Researcher: How does a binder grip a surface where greasy side chains lie among charged ones, across helices and a neighbouring strand? That is the problem at this site on ParE, a plasmid stabilization system protein from Hyphomicrobiales. The binder is a nanobody, numbered sequentially along its chain.

The target sequence is: MAVTVVYKRAAEAEITDIVEYHEAQRPGVGVAFLDELRRIEAHLQQNPALYHEVMPGIRRAPLRRFPYGVFYLIENGQVVVLACFHLRRAPRPHMELKAR

The starting nanobody is: QVQLVESGGGSVQAGGSLRLSCAASGQTRSLRYQGWFRQAPGKEREGVAALDRSGGTRYYADSVKGRFTVSLDNAKNTVYLQMNSLKPEDTALYYCAAGFLDVEDVLESGTYSYWGQGTQVTVSA

Predicted structure:
Amino acid sequence: MAVTVVYKRAAEAEITDIVEYHEAQRPGVGVAFLDELRRIEAHLQQNPALYHEVMPGIRRAPLRRFPYGVFYLIENGQVVVLACFHLRRAPRPHMELKAR
Amino acid sequence: QVQLVESGGGSVQAGGSLRLSCAASGQTRSLRYQGWFRQAPGKEREGVAALDRSGGTRYYADSVKGRFTVSLDNAKNTVYLQMNSLKPEDTALYYCAAGFLDVEDVLESGTYSYWGQGTQVTVSA
């Protein structure tokens, strides 16, 4: 049975902001970011536990060509993306991510 | 960046039909979901229909099932809402919306990041 990857509203908003930021700097870069995100989705659909936990119950998938991480959990056999933010910034608190 | 432009609104008698169009431009190949919402004066915006661009799955509010059909013409980057058997309660400003990601509720307005300006549909008794 295929695993679904779904995004919390806060994660969707963060990703859209990232796309808009990069497109404003250089057309096509936001598209490249989304292409990498789709690749991560495909990996997670095959193996939700592919990336290691960085907080209790929360895992991080880094993008290869962009300094962002996708933060997710596995719930009821599905992948729920909680956040996407810059890897060099201070991590969000565990309670903030869980509240999403 | 995605721009959405609705058209096809107008006035029609109850029982009639209208087809709304939503022309998309910009980063359209990256879009995952496109949806239709409506807002009557003094009411909250509500989801009407949505389309998953990757799998073609279509979603409808209970109030419009069997009467409305959402479809996509990829060549024109245009999503349509075919509205049949129109009722006075369908009178509203209709908005097209779009987003990049698979979210849990495609008929919730907070799910979408890009919006059109709206097209008015008026159904007379």
């Amino acid at each position: 049975m295929a695993v679904t990857v779904v995004y919390k509203r806060a994660a969707e908003a963060e990703i859209t902001d990232i796309v808009e930021y990069h497109e404003a700097q250089r057309p096509g870069v936001g598209v490249a970011f989304l292409d990498e995100l789709r690749r991560i989705e495909a990996h997670l659909q095959q193996n939700p536990a592919l990336y290691h936990e960085v907080m209790p119950g929360i895992r991080r998938a880094p993008l290869r060509r962009f300094p962002y991480g996708v933060f997710y959990l596995i719930e009821n056999g599905q992948v729920v993306v909680l956040a996407c933010f810059h890897l060099r910034r201070a991590p969000r608190p565990h309670m903030e991510l869980k509240a999403r | 960046q995605v721009q959405l432009v609705e058209s096809g609104g107008g006035s029609v008698q109850a029982g009639g039909s209208l087809r709304l169009s939503c022309a998309a431009s910009g980063q359209t190949r990256s879009l995952r979901y496109q949806g239709w919402f409506r807002q009557a004066p003094g009411k909250e915006r509500e989801g009407v229909a949505a389309l998953d661009r990757s799998g073609g799955t279509r979603y409808y509010a209970d109030s419009v099932k069997g009467r409305f059909t959402v479809s996509l013409d990829n060549a024109k980057n245009t999503v349509y809402l075919q509205m049949n058997s129109l009722k006075p309660e369908d009178t509203a400003l209709y908005y097209c919306a779009a987003g990049f990601l698979d979210v849990e509720d495609v008929l919730e307005s907070g799910t979408y990041s890009y919006w059109g300006q709206g097209t008015q549909v008026t159904v007379s008794a």

Modeller: All structures and binding changes here are predictions, not measurements. Each trial is compared with the baseline, the best design so far.

Researcher: The nanobody's Gly99, in CDR3, makes no stable contact with ParE. Does p.Gly99Lys help or hurt?

Modeller: It hurts predicted binding. The variant has no reliable placement on the target. Lost contacts cannot explain that; perhaps the loop needs glycine's flexibility or small size.

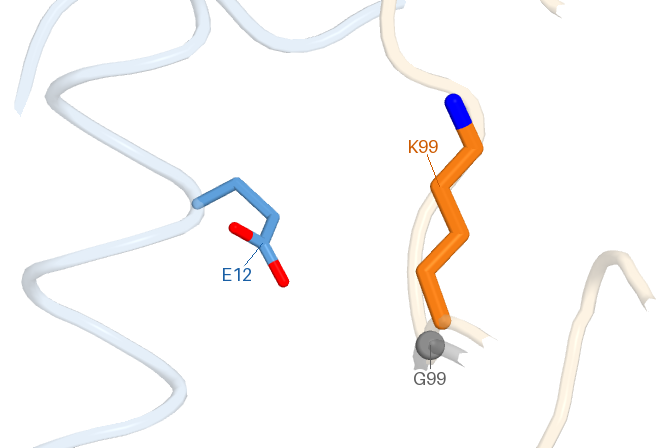
The p.Gly99Lys mutation near ParE's Glu12, with the old residue gray, the new one orange and target residues blue. Throughout, dashed lines are the polar contacts of just the one model drawn; the text goes by what most predictions agree on, which may be fewer bonds.

Researcher: In CDR3, Phe100 rests against ParE's Val19 and Leu34, and its backbone hydrogen-bonds to Arg38. The binder's Ser113 hydrogen-bonds to ParE's Glu12 and Thr16 and nestles against the latter. Do p.Phe100Leu and p.Ser113Asp together weaken binding?

Modeller: Yes, predicted binding is much weaker, with no dependable pose. Aspartate beside Glu12 could be repelled, but this trial cannot separate the mutations.

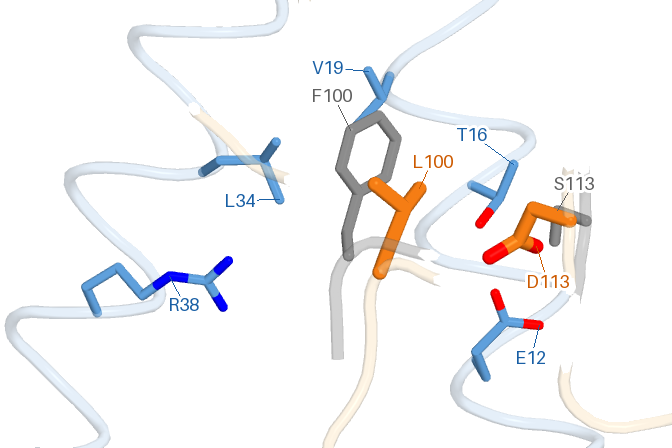
The p.Phe100Leu and p.Ser113Asp variant laid onto the baseline pose, with ParE's Glu12, Thr16, Val19, Leu34 and Arg38.

Researcher: Leu101 in CDR3 sits against the target's Tyr7, Glu12 and Ile15. What's the verdict on p.Leu101Asn?

Modeller: Strongly unfavourable in the prediction, and the complex becomes uncertain. A polar amide probably pays to shed water in this partly greasy spot and gets little back.

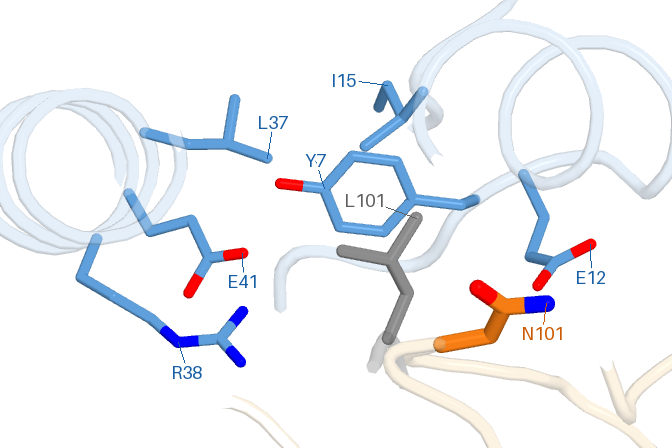
The p.Leu101Asn variant superimposed on the baseline pose, with ParE's Tyr7, Glu12, Ile15, Leu37, Arg38 and Glu41.

Researcher: Ser30 in CDR1 makes a backbone hydrogen bond to ParE's Arg38. Does p.Ser30Ile help or hurt?

Modeller: It is predicted to hurt, and no trustworthy pose emerges. Isoleucine has the same backbone groups, so its branched bulk may be the difficulty.

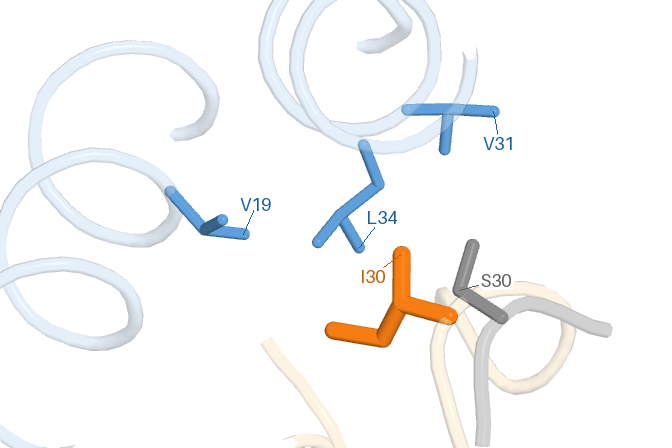
The p.Ser30Ile variant overlaid on the baseline pose, with ParE's Val19, Val31 and Leu34.

Researcher: In CDR3, Gly110's backbone hydrogen-bonds to the target's Arg9. The binder's Tyr114 lies against ParE's Thr16 and Glu20, hydrogen-bonding to the glutamate. Would p.Gly110Arg with p.Tyr114Arg make a weaker binder?

Modeller: Yes, a far weaker one as modelled, without a settled position. Arg110 could bring positive charge near ParE's Arg9, and Arg114 gives up the aromatic ring. Either or both might be responsible.

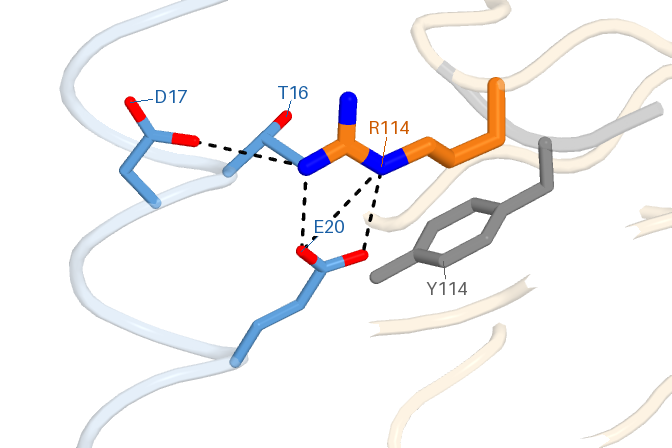
The p.Tyr114Arg mutation with ParE's Thr16, Asp17 and Glu20.

Researcher: Val103 in CDR3 leans on ParE's Glu12. What's the verdict on p.Val103Tyr?

Modeller: Unfavourable, with much weaker predicted binding and no convincing arrangement. The ring may be too large for the space beside Glu12.

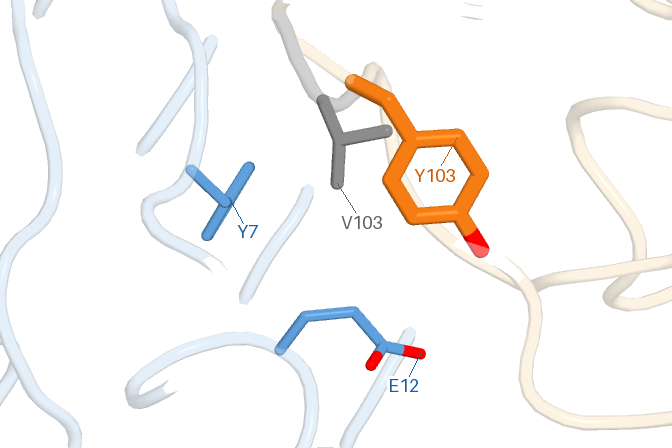
The p.Val103Tyr mutation with ParE's Tyr7 and Glu12.

Researcher: At that same contact with Glu12, does p.Val103Ile help or hurt?

Modeller: It hurts in the prediction, though less than tyrosine, and the pose is again unresolved. Isoleucine adds only a methylene group, which suggests little spare room here.

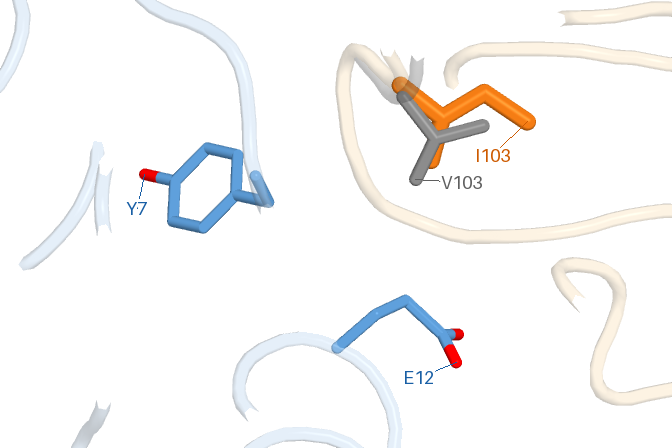
The p.Val103Ile mutation with ParE's Tyr7 and Glu12.

Researcher: Thr111 in CDR3 only grazes the target's Glu12, while Tyr114 has its contacts with Thr16 and Glu20. Do p.Thr111Ala and p.Tyr114Trp together weaken binding?

Modeller: Yes, the expected loss is large, and the nanobody cannot be placed reliably. One side chain shrinks while another grows, so the cause is ambiguous.

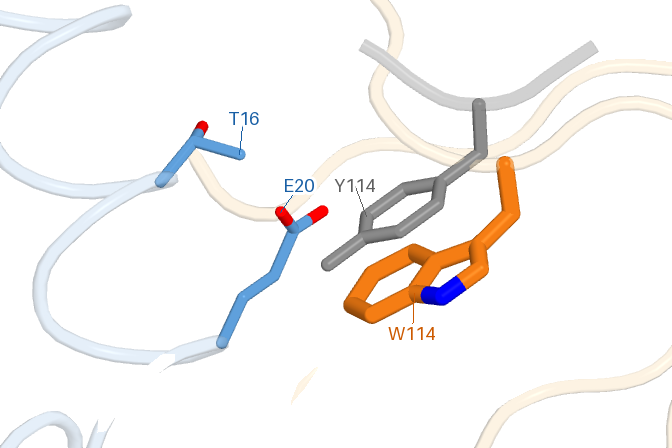
The p.Tyr114Trp mutation from the paired variant, with ParE's Thr16 and Glu20.

Researcher: What's the verdict on p.Tyr114Trp alone, replacing that tyrosine against Thr16 and Glu20?

Modeller: Strongly unfavourable for predicted binding, again without a dependable pose. Tryptophan alone is enough to do the damage. It is bulkier and lacks the hydroxyl, so tyrosine's shape and its hydrogen bond to Glu20 may both matter.

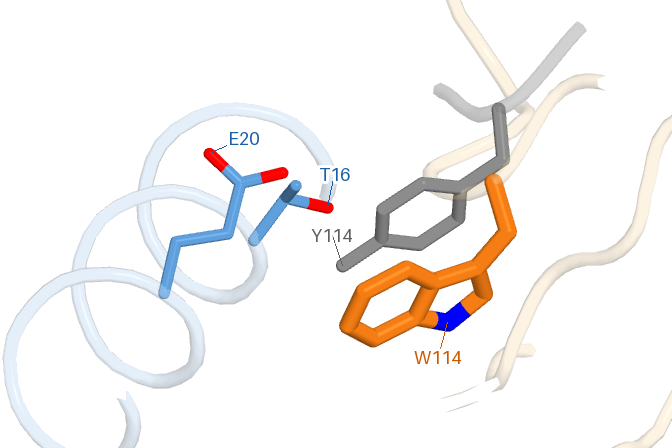
The p.Tyr114Trp mutation alone, with ParE's Thr16 and Glu20.

Researcher: Back to Thr111 and its glancing contact with ParE's Glu12. Does p.Thr111Tyr help or hurt?

Modeller: It helps predicted binding greatly, and this becomes the baseline. Tyr111 lies against the target's Lys8 and Arg9, although the binder's Val103 loses its contact with Glu12. Lysine and arginine have long hydrocarbon stems and positive tips, both good partners for an aromatic ring, which probably explains the gain.

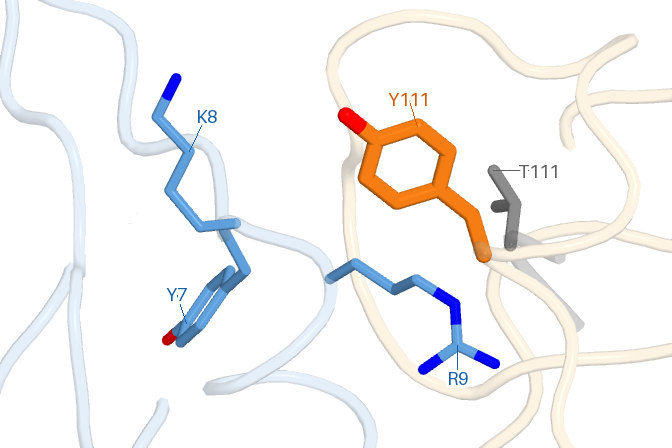
The p.Thr111Tyr mutation with ParE's Tyr7, Lys8 and Arg9.

Researcher: With Tyr111 in place, Ser30 still has its backbone bond to ParE's Arg38. Does p.Ser30Ile make this baseline a weaker binder?

Modeller: Yes, much weaker by prediction. Ile30 keeps that bond and touches the target's Val31 and Leu34. Elsewhere, the binder's Arg29 gains a salt bridge to Asp35, Phe100 reaches Thr16, and Tyr111 reaches Glu12. But Gln27 and Tyr114 lose hydrogen bonds to ParE's Glu23 and Glu20, respectively, and Ser113 no longer fits against Thr16. The bulk seems to shift the interface, costing more than the new contacts repay.

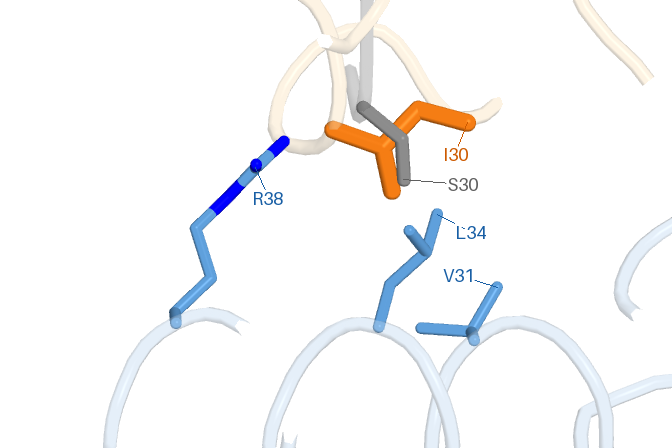
The p.Ser30Ile mutation with ParE's Val31, Leu34 and Arg38.

Researcher: Ser113 hydrogen-bonds to the target's Glu12 and Thr16 and fits closely against Thr16. What's the verdict on p.Ser113Asn?

Modeller: Unfavourable, with a large predicted loss. Asn113 retains the hydrogen bonds but loses the close fit, and the binder's Gln27 loses its hydrogen bond to Glu23. Serine's small size probably matters as well as its polarity.

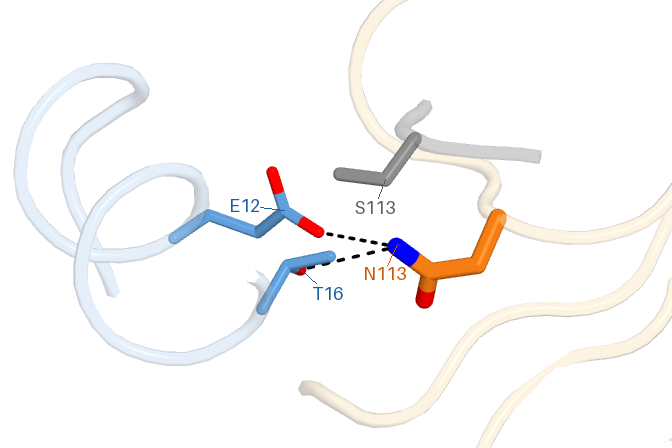
The p.Ser113Asn mutation with ParE's Glu12 and Thr16.

Researcher: Phe100 meets ParE's Val19 and Leu34, with its backbone bonded to Arg38. Glu108, also in CDR3, has no persistent target contact. Does combining p.Phe100Leu and p.Glu108Asp help or hurt?

Modeller: It helps predicted binding, and both mutations enter the baseline. Leu100 keeps the backbone bond and touches Thr16 and Val19, while Asp108 forms a salt bridge with ParE's Arg9. The shorter acid may position its charge better, but this trial cannot apportion the credit.

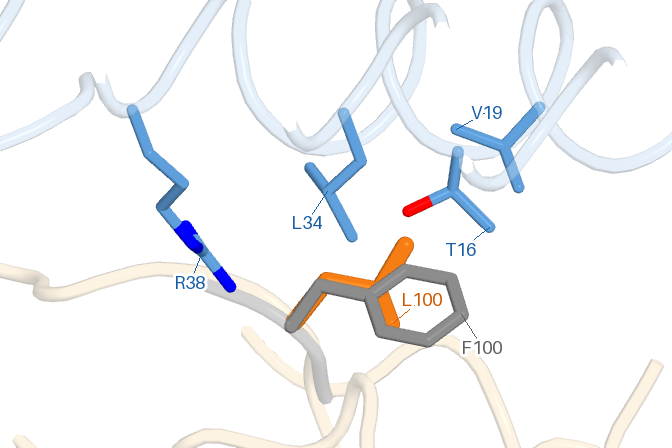
The p.Phe100Leu mutation with ParE's Thr16, Val19, Leu34 and Arg38.

Researcher: Leu101 still contacts the target's Tyr7, Glu12 and Ile15. Would p.Leu101Val make a weaker binder?

Modeller: Not weaker; predicted to be stronger, in fact, so Val101 joins the baseline. It keeps Tyr7 and Glu12 but loses Ile15, so the contacts alone don't explain the gain. A compact side chain that stays nonpolar, unlike asparagine, may let the loop sit more comfortably.

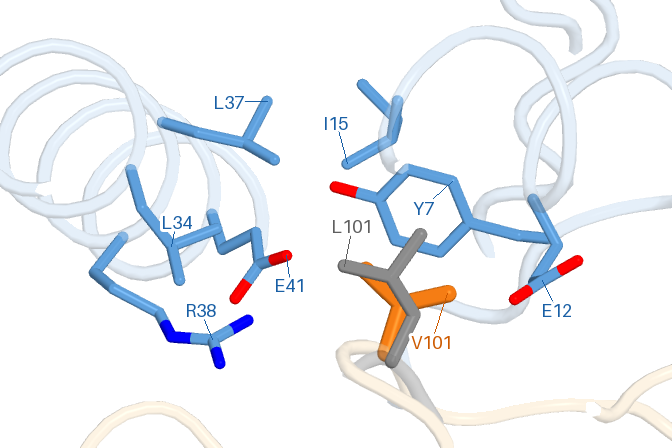
The p.Leu101Val mutation with ParE's Tyr7, Glu12, Ile15, Leu34, Leu37, Arg38 and Glu41.

Researcher: In this baseline, Leu100 touches ParE's Thr16, Val19 and Leu34 and keeps its backbone bond to Arg38. What's the verdict on the reversion, p.Leu100Phe?

Modeller: Neutral. Predicted binding is about the same, and Leu100 stays. Phenylalanine keeps Val19, Leu34 and the backbone bond but loses Thr16, while the binder's Val101 picks up Ile15. Either hydrophobic residue seems to serve. That points to Asp108 for the earlier paired gain and Asp113 for the earlier paired loss, although the backgrounds differ.

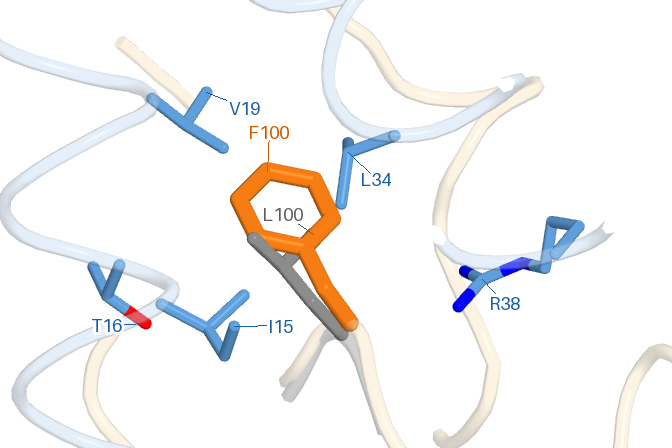
The p.Leu100Phe mutation with ParE's Ile15, Thr16, Val19, Leu34 and Arg38.

Researcher: Gly110 now just brushes the target's Arg9. Does p.Gly110Tyr help or hurt?

Modeller: It hurts predicted binding badly, leaving no credible pose. The loop may need a backbone shape that glycine allows, or may lack room for a large side chain. Both ideas also fit the variant containing Arg110.

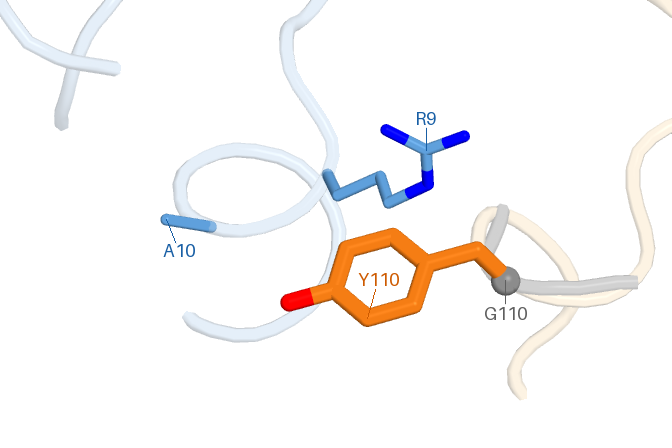
The p.Gly110Tyr variant laid onto the baseline pose, with ParE's Arg9 and Ala10.

Researcher: Val101 rests against ParE's Tyr7 and Glu12. Does p.Val101Trp weaken binding?

Modeller: Yes, the predicted weakening is large, and the binding position becomes uncertain. The indole probably overfills the space. Together with asparagine, leucine and valine, this suggests a position that prefers something both small and nonpolar.

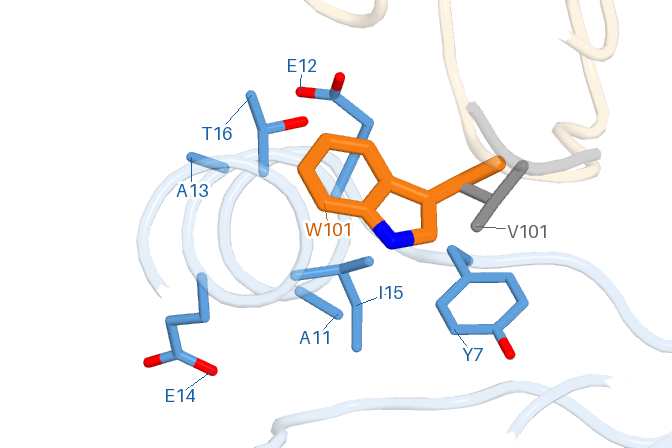
The p.Val101Trp variant superimposed on the baseline pose, with ParE's Tyr7 and the stretch from Ala11 to Thr16.

Researcher: Which design comes out best overall?

Modeller: The one carrying p.Phe100Leu, p.Leu101Val, p.Glu108Asp and p.Thr111Tyr. Its predicted binding is far better than the starting nanobody's, and its interface is modelled with confidence.

Its sequence is: QVQLVESGGGSVQAGGSLRLSCAASGQTRSLRYQGWFRQAPGKEREGVAALDRSGGTRYYADSVKGRFTVSLDNAKNTVYLQMNSLKPEDTALYYCAAGLVDVEDVLDSGYYSYWGQGTQVTVSA

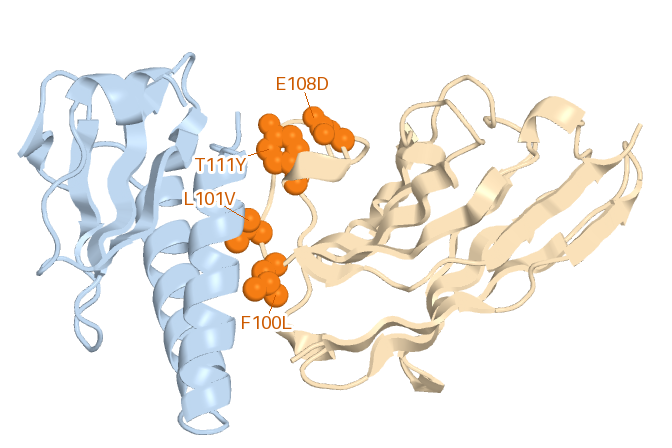
The whole final complex, with ParE pale blue, the nanobody pale orange and side chains that differ from the start as orange spheres.

Researcher: So what does this target want from a binder?

Modeller: The predictions favour an interface carried mainly by CDR3. Around ParE's Lys8 and Arg9, they favour aromatic and acidic partners: Tyr111 against both, Asp108 forming a salt bridge with Arg9, and Glu104 forming one with Lys8 while touching Val6. The binder's Asp102 pairs backbone to backbone with Tyr7 on the target's strand.

Along the helices, they favour leucine or phenylalanine at binder position 100 against Val19 and Leu34, and compact valine at 101 against Tyr7 and Glu12. Ser113 supplies a small polar partner for Glu12 and Thr16, and Tyr114 supplies a ring and hydrogen bond for Glu20. The backbones of Ser30 and Leu100 hold ParE's Arg38, with the binder's Gln1 and Gln27 adding contacts to Glu20 and Val31, respectively.

The predictions argue against large replacements for the binder's Gly99 and Gly110, added bulk at 30, 103 or 113, a polar or oversized residue at 101, and tryptophan at 114. A new contact appears worthwhile only if the surrounding interface still fits.